Scientist: The target is riboflavin biosynthesis protein RibD from Bacillaceae: MNRKGRLHLENQYMKLAIDLAKQTVGQTSPNPVVGAVIVKNHEIIGMGAHLKAGEPHAERHALEMAKRNAVGATMYVTLEPCSHHGRTPPCADAVIASGISKVVIASMDPNPKVAGNGIEKLRQAKIEVEVGVMKEEADQLNRVFFHYIRTGTPYVTLKTASSIDGKIATTSGESKWITGEAARLDVHELRYEHDAILVGVETVLKDDPLLTTRLNDGGKSPIRIVLDRQLRIPVQAKMLHDNEAKTWIMTTNRASLDKITQIENKNVKVFVLKNESLAIKELLQVIGKEQVTSLLVEGGGTVNDSFLRAGKFQRLVKYLAPVIIGGASAASSFSGEGIQLLKDAPRLALLSIDKLGQDLKLIYEKKEE

The starting minibinder is: SRRRMRKLVPVLKYVGSFATKEGALKLIDEFFEIAAPDLPYRERRELAEEAKKEAIEFFEKIKER

In silico complex, binder last:
């Protein structure tokens, strides 16, 4: 087989490992998503994905399938095997013990303190290691984990759903439904993929929402976070009583202590922040300390403006309906103070466009300055 | 959960690009036995059969060339 044919096969094996890992997005937190494929004599003899935090890693699943056939085989893995001894033996040690002769790795560990340690351990055991096969795709696969490890704060996705002209309600306040059924179902996939969802208290006051994941065959619901500076949330709000998911209220010292006591329970927690304005930077630090790695902001225009002005978002998901609402006073996707100068407006890169019924789903990533 | 496992079904058909038909079907069976131990046997079998059906269709498609 020539060099070009070998590279094609290696990419194909790694592609399968990446595709396996993709199916677990949002479900392994705080762990990364990982996929692995074991190959011997041009045949797949084992496959694995990391399916749930606390369960065995992708490498161990693949090795369990391969059994003794792993001797002399090549493992394709999306992320550098761990080298640290914790509650379970490191995956690098399991690979060494299995008789694997070569490991092909897409992404290195994002933590600079340990990056390359798994690779070094494998090489010291005389295992051939190739790094960087499909690196770009694998890095995108774990963008949430990488962001969280590097910053200690969640990866923030802003979600908007609007008319073609950017309105989320009419001047009279009508807002249901601007997007079609396919787009509304897709929002539940976004919720499924995130550790937490965030809204302002005005949304709760207006809509009394559940904010749960409602998919045909189930799915985990995110932690429901409400920004509520004065603790105005109605004590009867559905999300405080339904026990479908945890609810966190982010408030300030303006909150009534009696009301905090009244609404807190095993599923409802009130965080009293030091900053009276609920500054986004401090909010994200608190959320990150609770090990939330991804945050979906389904805020109204004011909440969206706060994240915009703070510069604290990485991705925008926009659902765009083929309707024109108009009206100078109609609610917009972004409101509040806004950006004062064009040079200060964040720039975005378009990642994808998908048609959902008659609506468009646009995914943008914020460009670094 | 069943949803987590069901999302893997359409991906497993691509094993057919790298194995014999019999080999691919065996790998799919083993994958669901190892990766989904918490699902009842009936559900694991249903998912595996669904994935094997897709793999057979995919294998026949690439063989037609």
């Amino acid at each position: 087989m020539n060099r070009k044919g070998r590279l094609h096969l290696e990419n194909q094996y790694m592609k399968l490992a990446i595709d396996l890992a993709k199916q677990t997005v949002g479900q392994t937190s705080p762990n990364p998503v990982v996929g692995a494929v074991i190959v011997k004599n041009h045949e797949i003899i084992g496959m694995g994905a990391h399916l749930k935090a606390g369960e065995p890693h992708a490498e161990r699943h693949a090795l369990e399938m391969a059994k003794r056939n792993a001797v002399g085989a090549t493992m394709y893995v999306t992320l550098e095997p761990c080298s640290h001894h914790g509650r379970t033996p490191p995956c690098a040690d399991a690979v060494i013990a299995s008789g694997i002769s070569k490991v092909v790795i897409a992404s290195m560990d994002p933590n600079p303190k340990v990056a390359g340690n798994g690779i070094e351990k494998l090489r010291q055991a005389k295992i051939e290691v190739e790094v960087g096969v499909m690196k770009e795709e694998a890095d995108q696969l774990n963008r949430v984990f990488f962001h969280y490890i590097r910053t200690g704060t969640p990866y923030v996705t802003l979600k908007t759903a609007s008319s073609i002209d950017g309105k989320i309600a009419t001047t009279s306040g009508e807002s249901k439904w601007i997007t079609g059924e396919a787009a509304r179902l897709d929002v539940h996939e976004l919720r499924y993929e995130h550790d937490a969802i965030l809204v302002g208290v005005e949304t709760v006051l207006k809509d009394d929402p559940l904010l749960t994941t409602r998919l045909n065959d189930g799915g985990k619901s995110p932690i429901r976070i409400v920004l509520d500076r004065q603790l105005r949330i109605p004590v009867q709000a559905k999300m405080l009583h339904d026990n479908e998911a945890k609810t966190w209220i982010m408030t300030t010292n303006r909150a009534s202590l009696d009301k905090i006591t009244q609404i807190e329970n095993k599923n409802v927690k009130v965080f009293v922040l030091k900053n009276e304005s609920l500054a986004i930077k401090e909010l994200l630090q608190v959320i990150g300390k609770e090990q939330v790695t991804s945050l979906l902001v389904e805020g109204g225009g004011t909440v969206n403006d706060s994240f915009l002005r703070a510069g604290k978002f990485q991705r925008l998901v926009k659902y765009l309906a083929p309707v024109i609402i108009g009206g100078a006073s109609a609610a917009s996707s972004f409101s509040g103070e806004g950006i004062q100068l064009l040079k200060d407006a964040p720039r975005l890169a378009l990642l994808s466009i998908d048609k959902l019924g008659q609506d468009l789903k646009l995914i943008y990533e914020k460009k670094e300055e | 959960s069943r949803r987590r496992m069901r999302k893997l079904v359409p991906v497993l058909k691509y094993v057919g690009s790298f194995a014999t038909k019999e080999g691919a079907l065996k790998l799919i069976d083993e994958f669901f036995e190892i990766a989904a131990p918490d699902l009842p046997y009936r559900e694991r079998r249903e998912l595996a059969e669904e994935a094997k059906k897709e793999a057979i269709e995919f294998f026949e498609k690439i063989k037609e060339r």

Colleague: All structures and outcomes here are model-based predictions, untested by experiment.

Scientist: Take phenylalanine in place of Lys7, in the binder's first helix, and tryptophan in place of Phe31, in its second. Lys7 touches target Gln23, and Phe31 target Met47 and Met65. Is predicted binding stronger?

Colleague: No, it weakens. Phe7 loses its contact, and Trp31 adds target Gly48 as the binder shifts, perhaps to accommodate the bigger ring. The starting design remains the baseline, which only an improvement replaces.

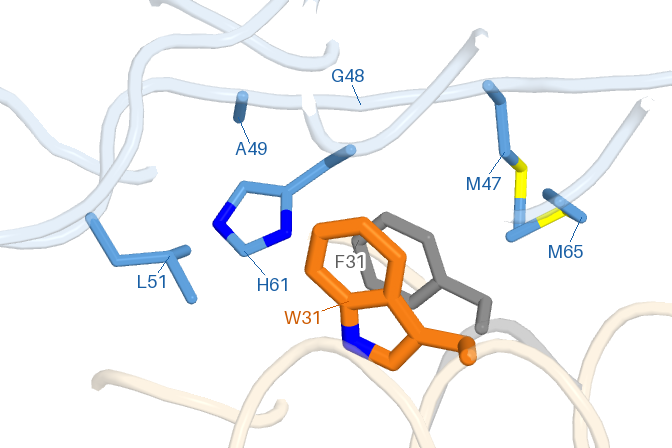
Tryptophan in place of Phe31 near target Met47, Gly48 and Met65, with the old side chain gray, the new orange and target residues blue. Here and below, any dashes link polar atoms that lie close in one sampled model; only those that persist from model to model count as bonds in the text.

Scientist: Try leucine in place of both Val15 and Phe18, and glutamine in place of Glu30. Val15 meets target Met47, Phe18 target Gln12, Tyr13 and Ile44, and Glu30 target Met65. Does this mutant hold on more tightly?

Colleague: Seemingly not; its predicted grip loosens greatly. No reliable placement emerges, so contacts can't identify the cause.

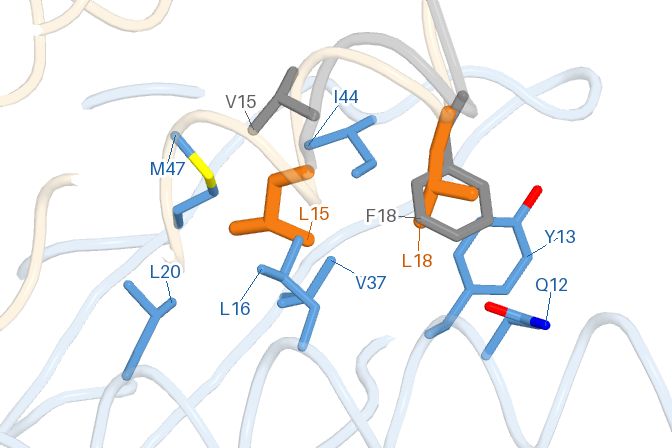
Leucines in place of Val15 and Phe18, overlaid on the baseline pose near target Tyr13, Ile44 and Met47.

Scientist: Binder Arg3 forms salt bridges with target Glu189 and Asp217, while Leu8 rests against target Leu20 and Gln23. Do lysine in place of Arg3 and tyrosine in place of Leu8 weaken or strengthen binding?

Colleague: They weaken it in the prediction, leaving the pose uncertain. Lysine may bridge those acids less well, or tyrosine's hydroxyl may suit the greasy surface poorly.

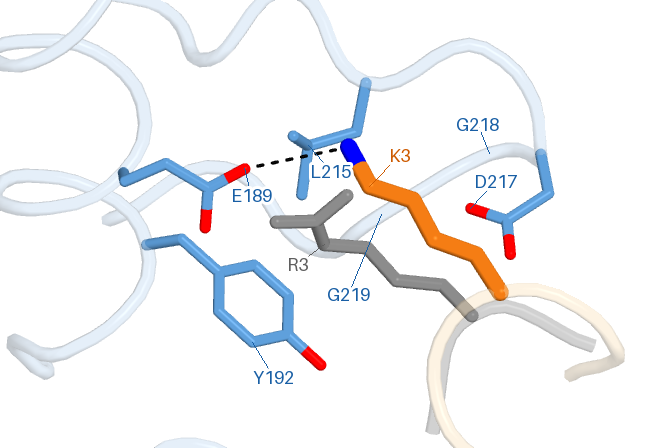
Lysine in place of Arg3 near target Glu189 and Asp217.

Scientist: I need a binder at least as good as the baseline. Do arginine in place of Tyr14 and lysine in place of loop residue Pro37 clear that bar? Neither original steadily touches the target.

Colleague: Yes, the mutant is predicted to surpass it and becomes the baseline. Arg14 forms a salt bridge with target Asp19, which may help; Lys37 has no stable partner.

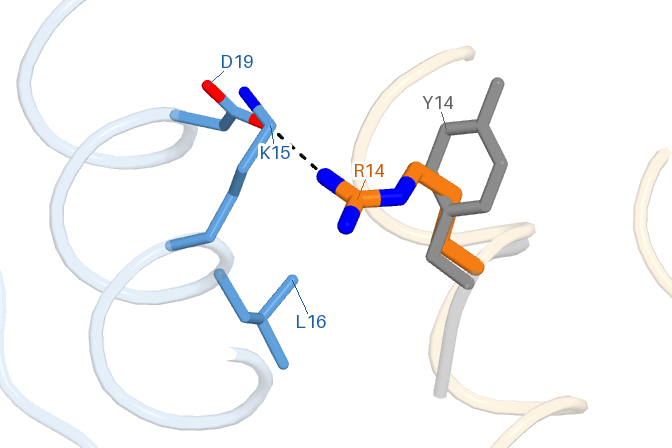
Arginine in place of Tyr14 beside target Asp19.

Scientist: Binder Lys7 now touches target Gln23 and Tyr192, and Glu30 still meets target Met65. Do leucine in place of Lys7 and tyrosine in place of Glu30 bring stronger binding?

Colleague: No, predicted binding weakens sharply, with no dependable pose. Both substitutions remove charges, but the cause is unresolved.

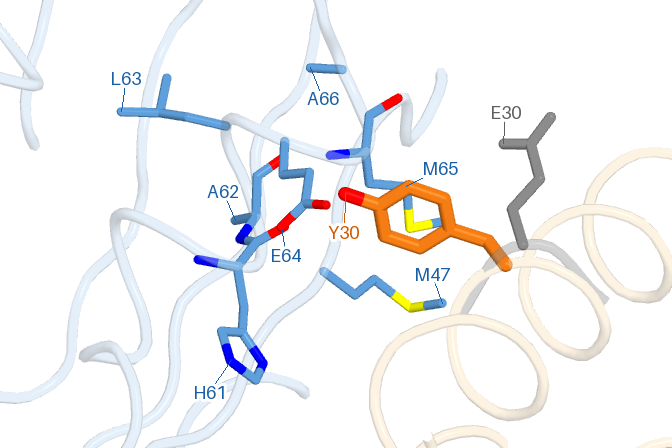
Tyrosine in place of Glu30, overlaid on the baseline pose near target Glu64 and Met65.

Scientist: Consider asparagine in place of Arg14, target Asp19's partner, and leucine in place of Phe18, which meets target Gln12, Tyr13 and Ile44. Is the hold tighter?

Colleague: Seemingly not; the modelled grip stays similar. The salt bridge disappears, while Leu18 keeps the ring's contacts and adds target Leu16. Either the bridge matters little or better packing offsets its loss.

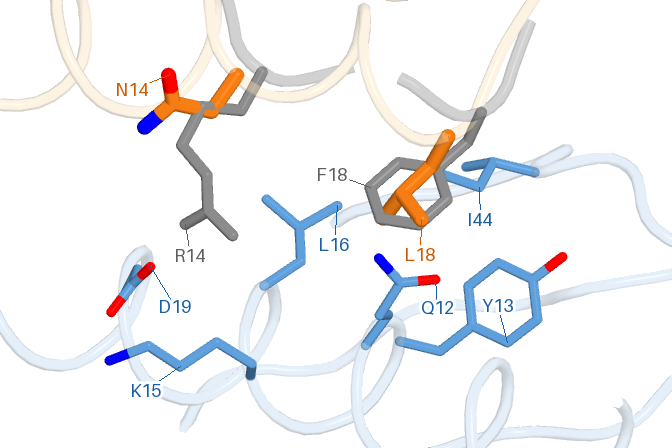
Leucine in place of Phe18 and asparagine in place of Arg14, near target Leu16, Asp19 and Ile44.

Scientist: Next come tyrosine in place of Arg4, glutamine in place of Val11 and arginine in place of Ile34. On the target, Arg4 binds Leu51's backbone and Glu55; Val11 touches Asp19, Leu20 and Gln23; Ile34 touches His61, Glu64 and Met65. Weaker or stronger?

Colleague: Much weaker, by prediction. Tyr4 lies against target Gln23, Thr24, Gln27 and Leu51. Arg34 pairs with target Glu64 but approaches positively charged Lys67 there. Gln11 retains only target Gln23, so lost hydrophobic packing may contribute.

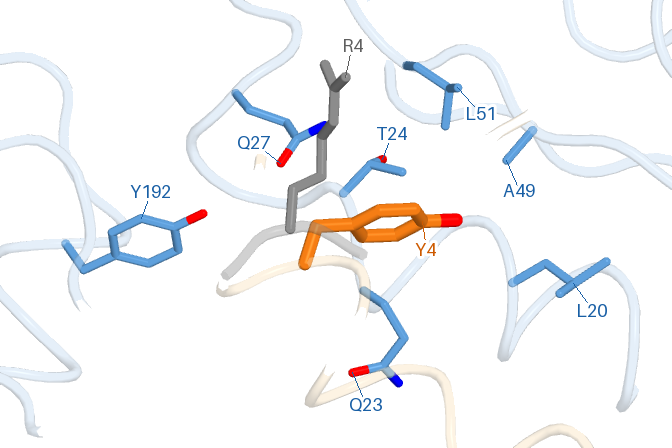
Tyrosine in place of Arg4 near target Gln23, Thr24, Gln27 and Leu51.

Scientist: Do glutamate in place of Arg4 and lysine in place of Arg14 at least equal the baseline? Those arginines pair with target Glu55 and Asp19, respectively.

Colleague: Yes, they are expected to match it. Lys14 preserves its salt bridge, while Glu4 trades the old contacts for target Gln27. Arg4's interactions look dispensable.

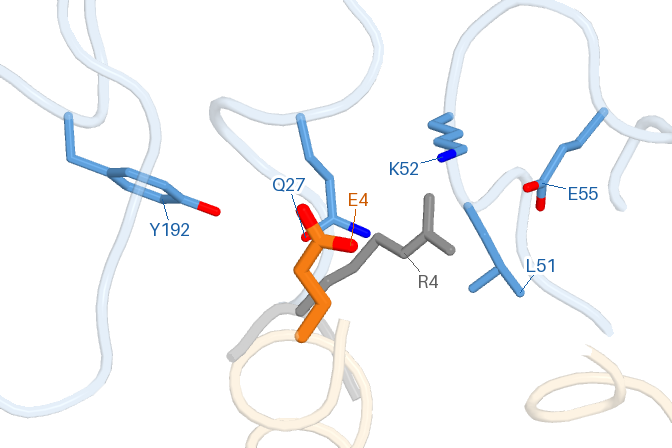
Glutamate in place of Arg4 near target Gln27, Leu51 and Glu55.

Scientist: Binder Met5 leans on target Leu51, and Val11 on target Asp19, Leu20 and Gln23. Do valine in place of Met5 and histidine in place of Val11 strengthen binding?

Colleague: No, computed binding falls steeply. Val5 only grazes target Leu51, and His11 hydrogen-bonds to target Gln23 but leaves Leu20. A polar bond probably cannot repay the lost packing.

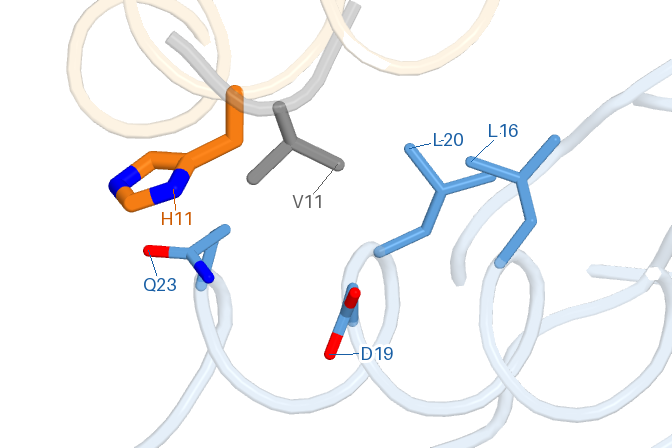
Histidine in place of Val11 near target Asp19, Leu20 and Gln23.

Scientist: Binder Leu12 and Val15 both touch target Met47. With phenylalanine in place of each, is the grip tighter?

Colleague: Apparently not; it is predicted to stay similar. Both rings meet target Met47 and Phe15 adds target Ile44, while binder Leu8 loses target Leu20. This patch seems to tolerate bulk without rewarding it.

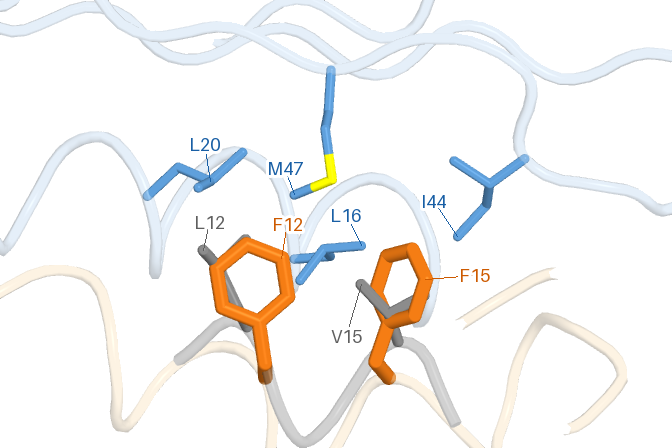
Phenylalanines in place of Leu12 and Val15 near target Ile44 and Met47.

Scientist: What about glutamine in place of Arg6, which skims target Asp217, and lysine in place of Glu30, against target Met65? Does binding weaken or strengthen?

Colleague: Neither; the prediction is steady. Gln6 has no lasting contact, and Lys30 keeps target Met65, suggesting that position needs no negative charge.

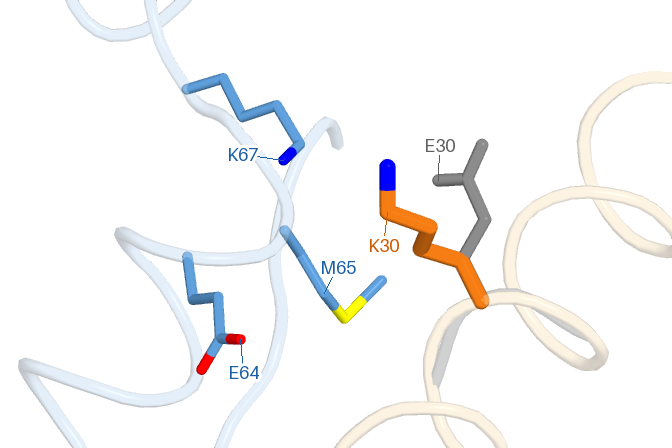
Lysine in place of Glu30 near target Glu64, Met65 and Lys67.

Scientist: Take lysine in place of Arg4, proline in place of Val11 and tryptophan in place of Glu30. The originals' target partners include Glu55, Leu20 and Met65, respectively. Does this mutant keep up with the baseline?

Colleague: No, it is predicted to fall far short, without a trustworthy pose. Proline lacks a backbone hydrogen-bond donor and may distort the first helix, though no substitution is isolated.

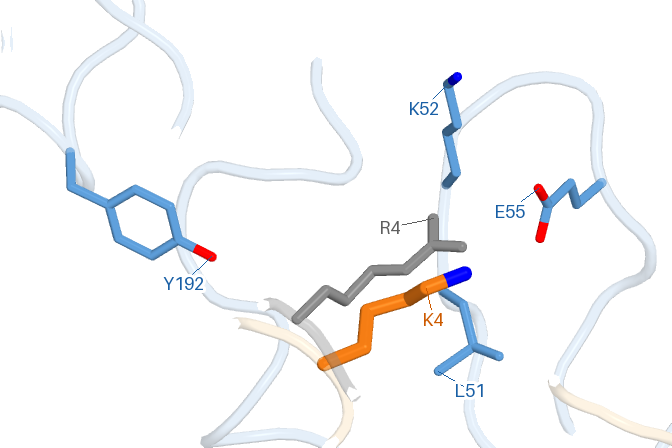
Lysine in place of Arg4, overlaid on the baseline pose near target Leu51 and Glu55.

Scientist: Binder Val15 touches target Met47, while Ala35, in the second helix, hardly reaches target Leu51 and His61. Do leucine in place of Val15 and glutamine in place of Ala35 bring stronger binding?

Colleague: Yes, stronger binding is predicted, making this the baseline. Leu15 keeps target Met47. Gln35 meets target Gly48 and His61 and hydrogen-bonds to Ala49's backbone, plausibly filling a gap at that target strand.

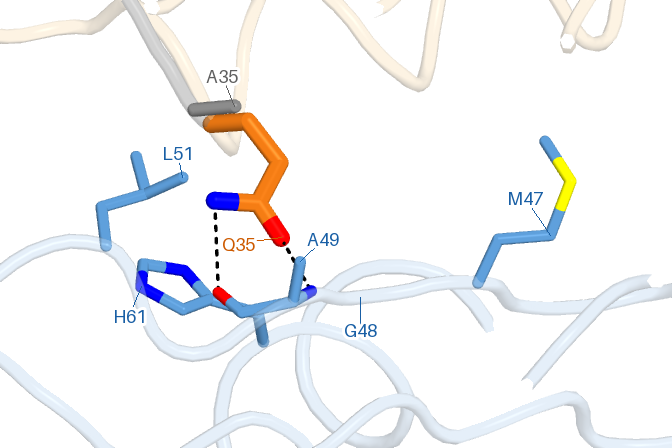
Glutamine in place of Ala35 near target Gly48, Ala49 and His61.

Scientist: Now try phenylalanine in place of Leu8, leucine in place of Phe18 and glutamate in place of loop residue Ala19. Leu8 meets target Leu20 and Gln23, Phe18 target Gln12, Tyr13 and Ile44, and Ala19 nothing steadily. Is the hold tighter?

Colleague: Seemingly yes, in the model, and all three join the baseline. On the target, Phe8 extends to Ala49 and Leu51, Leu18 adds Leu16, and Glu19 hydrogen-bonds to Ile44's backbone. Together these may outweigh the loss of binder Arg14's salt bridge.

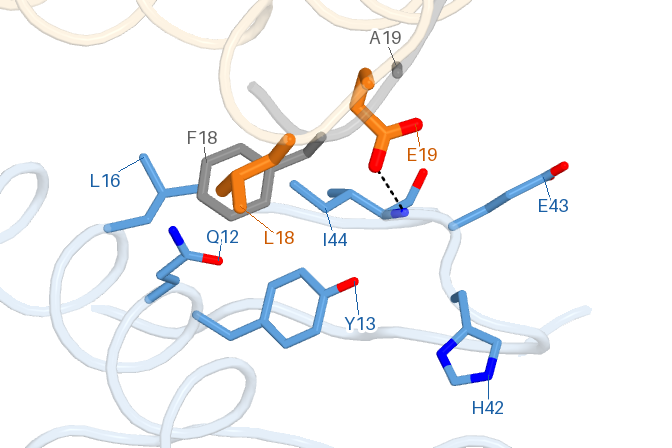
Leucine in place of Phe18 and glutamate in place of Ala19, near target Tyr13, Leu16 and Ile44.

Scientist: Binder Phe31 now sits against target Leu20 and Met47; Arg42, in the third helix, has no steady target partner. Do tyrosine in place of Phe31 and lysine in place of Arg42 weaken or strengthen binding?

Colleague: They greatly weaken predicted binding. The binder shifts, Tyr31 swaps target Leu20 for Ile44, and Phe8 loses target Leu20 and Ala49. Lys42 stays clear. As with tryptophan, a larger, more polar ring may fit poorly.

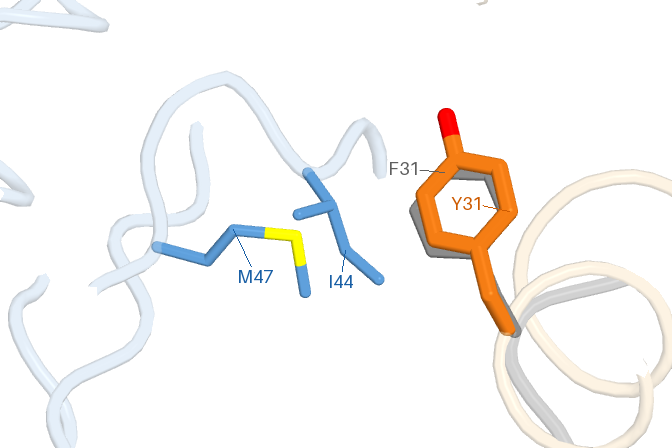
Tyrosine in place of Phe31 near target Ile44 and Met47, with the old binder overlaid on the new pose.

Scientist: Do glutamate in place of Arg2, which lacks steady target contact, and glutamine in place of Glu30, against target Met65, meet the baseline's standard?

Colleague: No, the prediction falls far short. The binder docks differently, with Gln30 touching target Leu16 and hydrogen-bonding to Asp19 there. Glu2 makes no contact. Glutamine may encourage a competing pose.

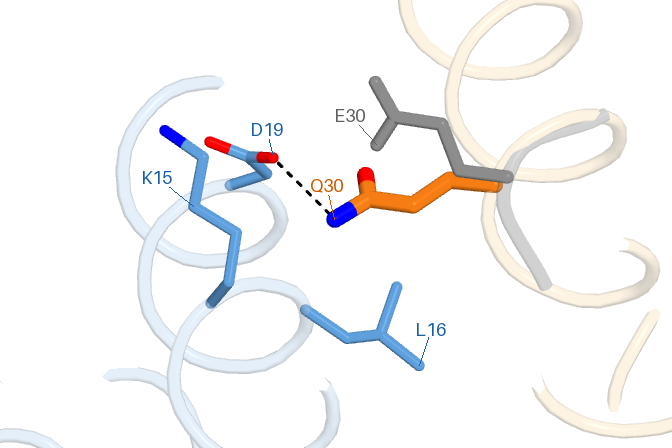
Glutamine in place of Glu30 near target Leu16 and Asp19, with the old binder overlaid on the new pose.

Scientist: Apply those two substitutions to the baseline along with arginine in place of Glu50, a third-helix residue with no steady target contact. Is binding stronger than the baseline's?

Colleague: No, it is predicted to be far weaker. Arg50 stays clear, and Gln30 again meets target Leu16 and Asp19 in a shifted pose. Gln30 appears in three heavy losses, making it suspect, though it is never changed alone.

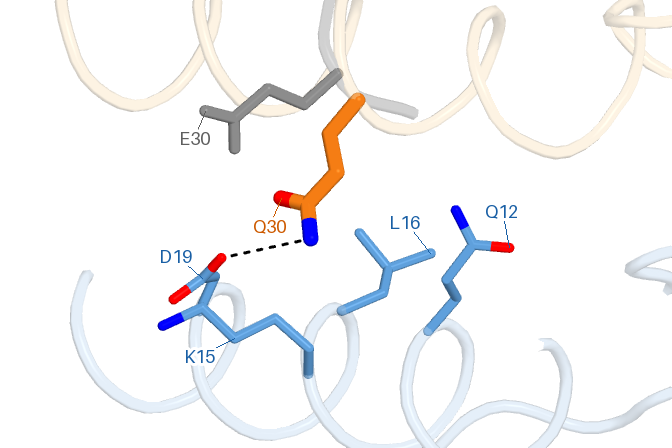
Glutamine in place of Glu30 near target Lys15, Leu16 and Asp19, with the old binder overlaid on the new pose.

Scientist: Which design is best overall?

Colleague: The one carrying Phe8, Arg14, Leu15, Leu18, Glu19, Gln35 and Lys37, predicted to bind far better than the start, with a confidently modelled interface: SRRRMRKFVPVLKRLGSLETKEGALKLIDEFFEIQAKDLPYRERRELAEEAKKEAIEFFEKIKER

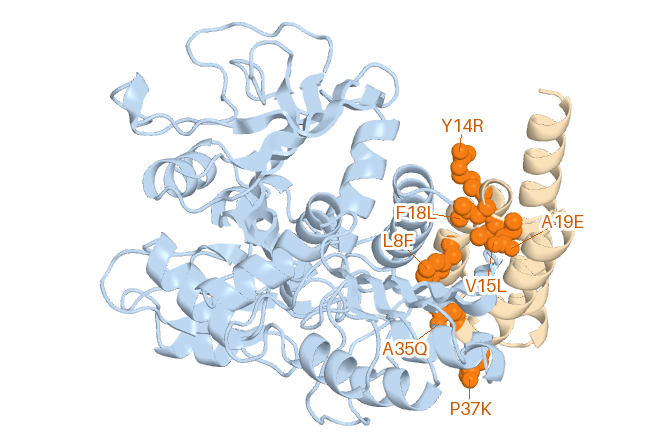
The final complex, with the target pale blue, the binder pale orange and side chains differing from the start as orange spheres.

Scientist: What does this target want from a binder?

Colleague: The predictions favor hydrophobic side chains at binder positions 5, 8, 11, 12, 15, 18, 27, 31 and 34, covering target Leu16, Leu20, Ile44, Met47, Leu51 and Met65. They prefer compact valine at 11 and phenylalanine at 8 and 31, while 12 and 15 tolerate bulk.

Around that core, they favor binder Glu19 and Gln35 hydrogen-bonding to the target's strand backbone. Binder Lys7 and Lys37 end up paired with target Glu189 and Glu64, whereas positions 4, 6 and 14 look forgiving.

Substitutions come in groups, so blame is tentative, but the predictions argue against polar residues or proline at 11, tyrosine or tryptophan at 31, hydrophobic replacements for Lys7, and glutamine or aromatics at 30, where glutamate and lysine both serve.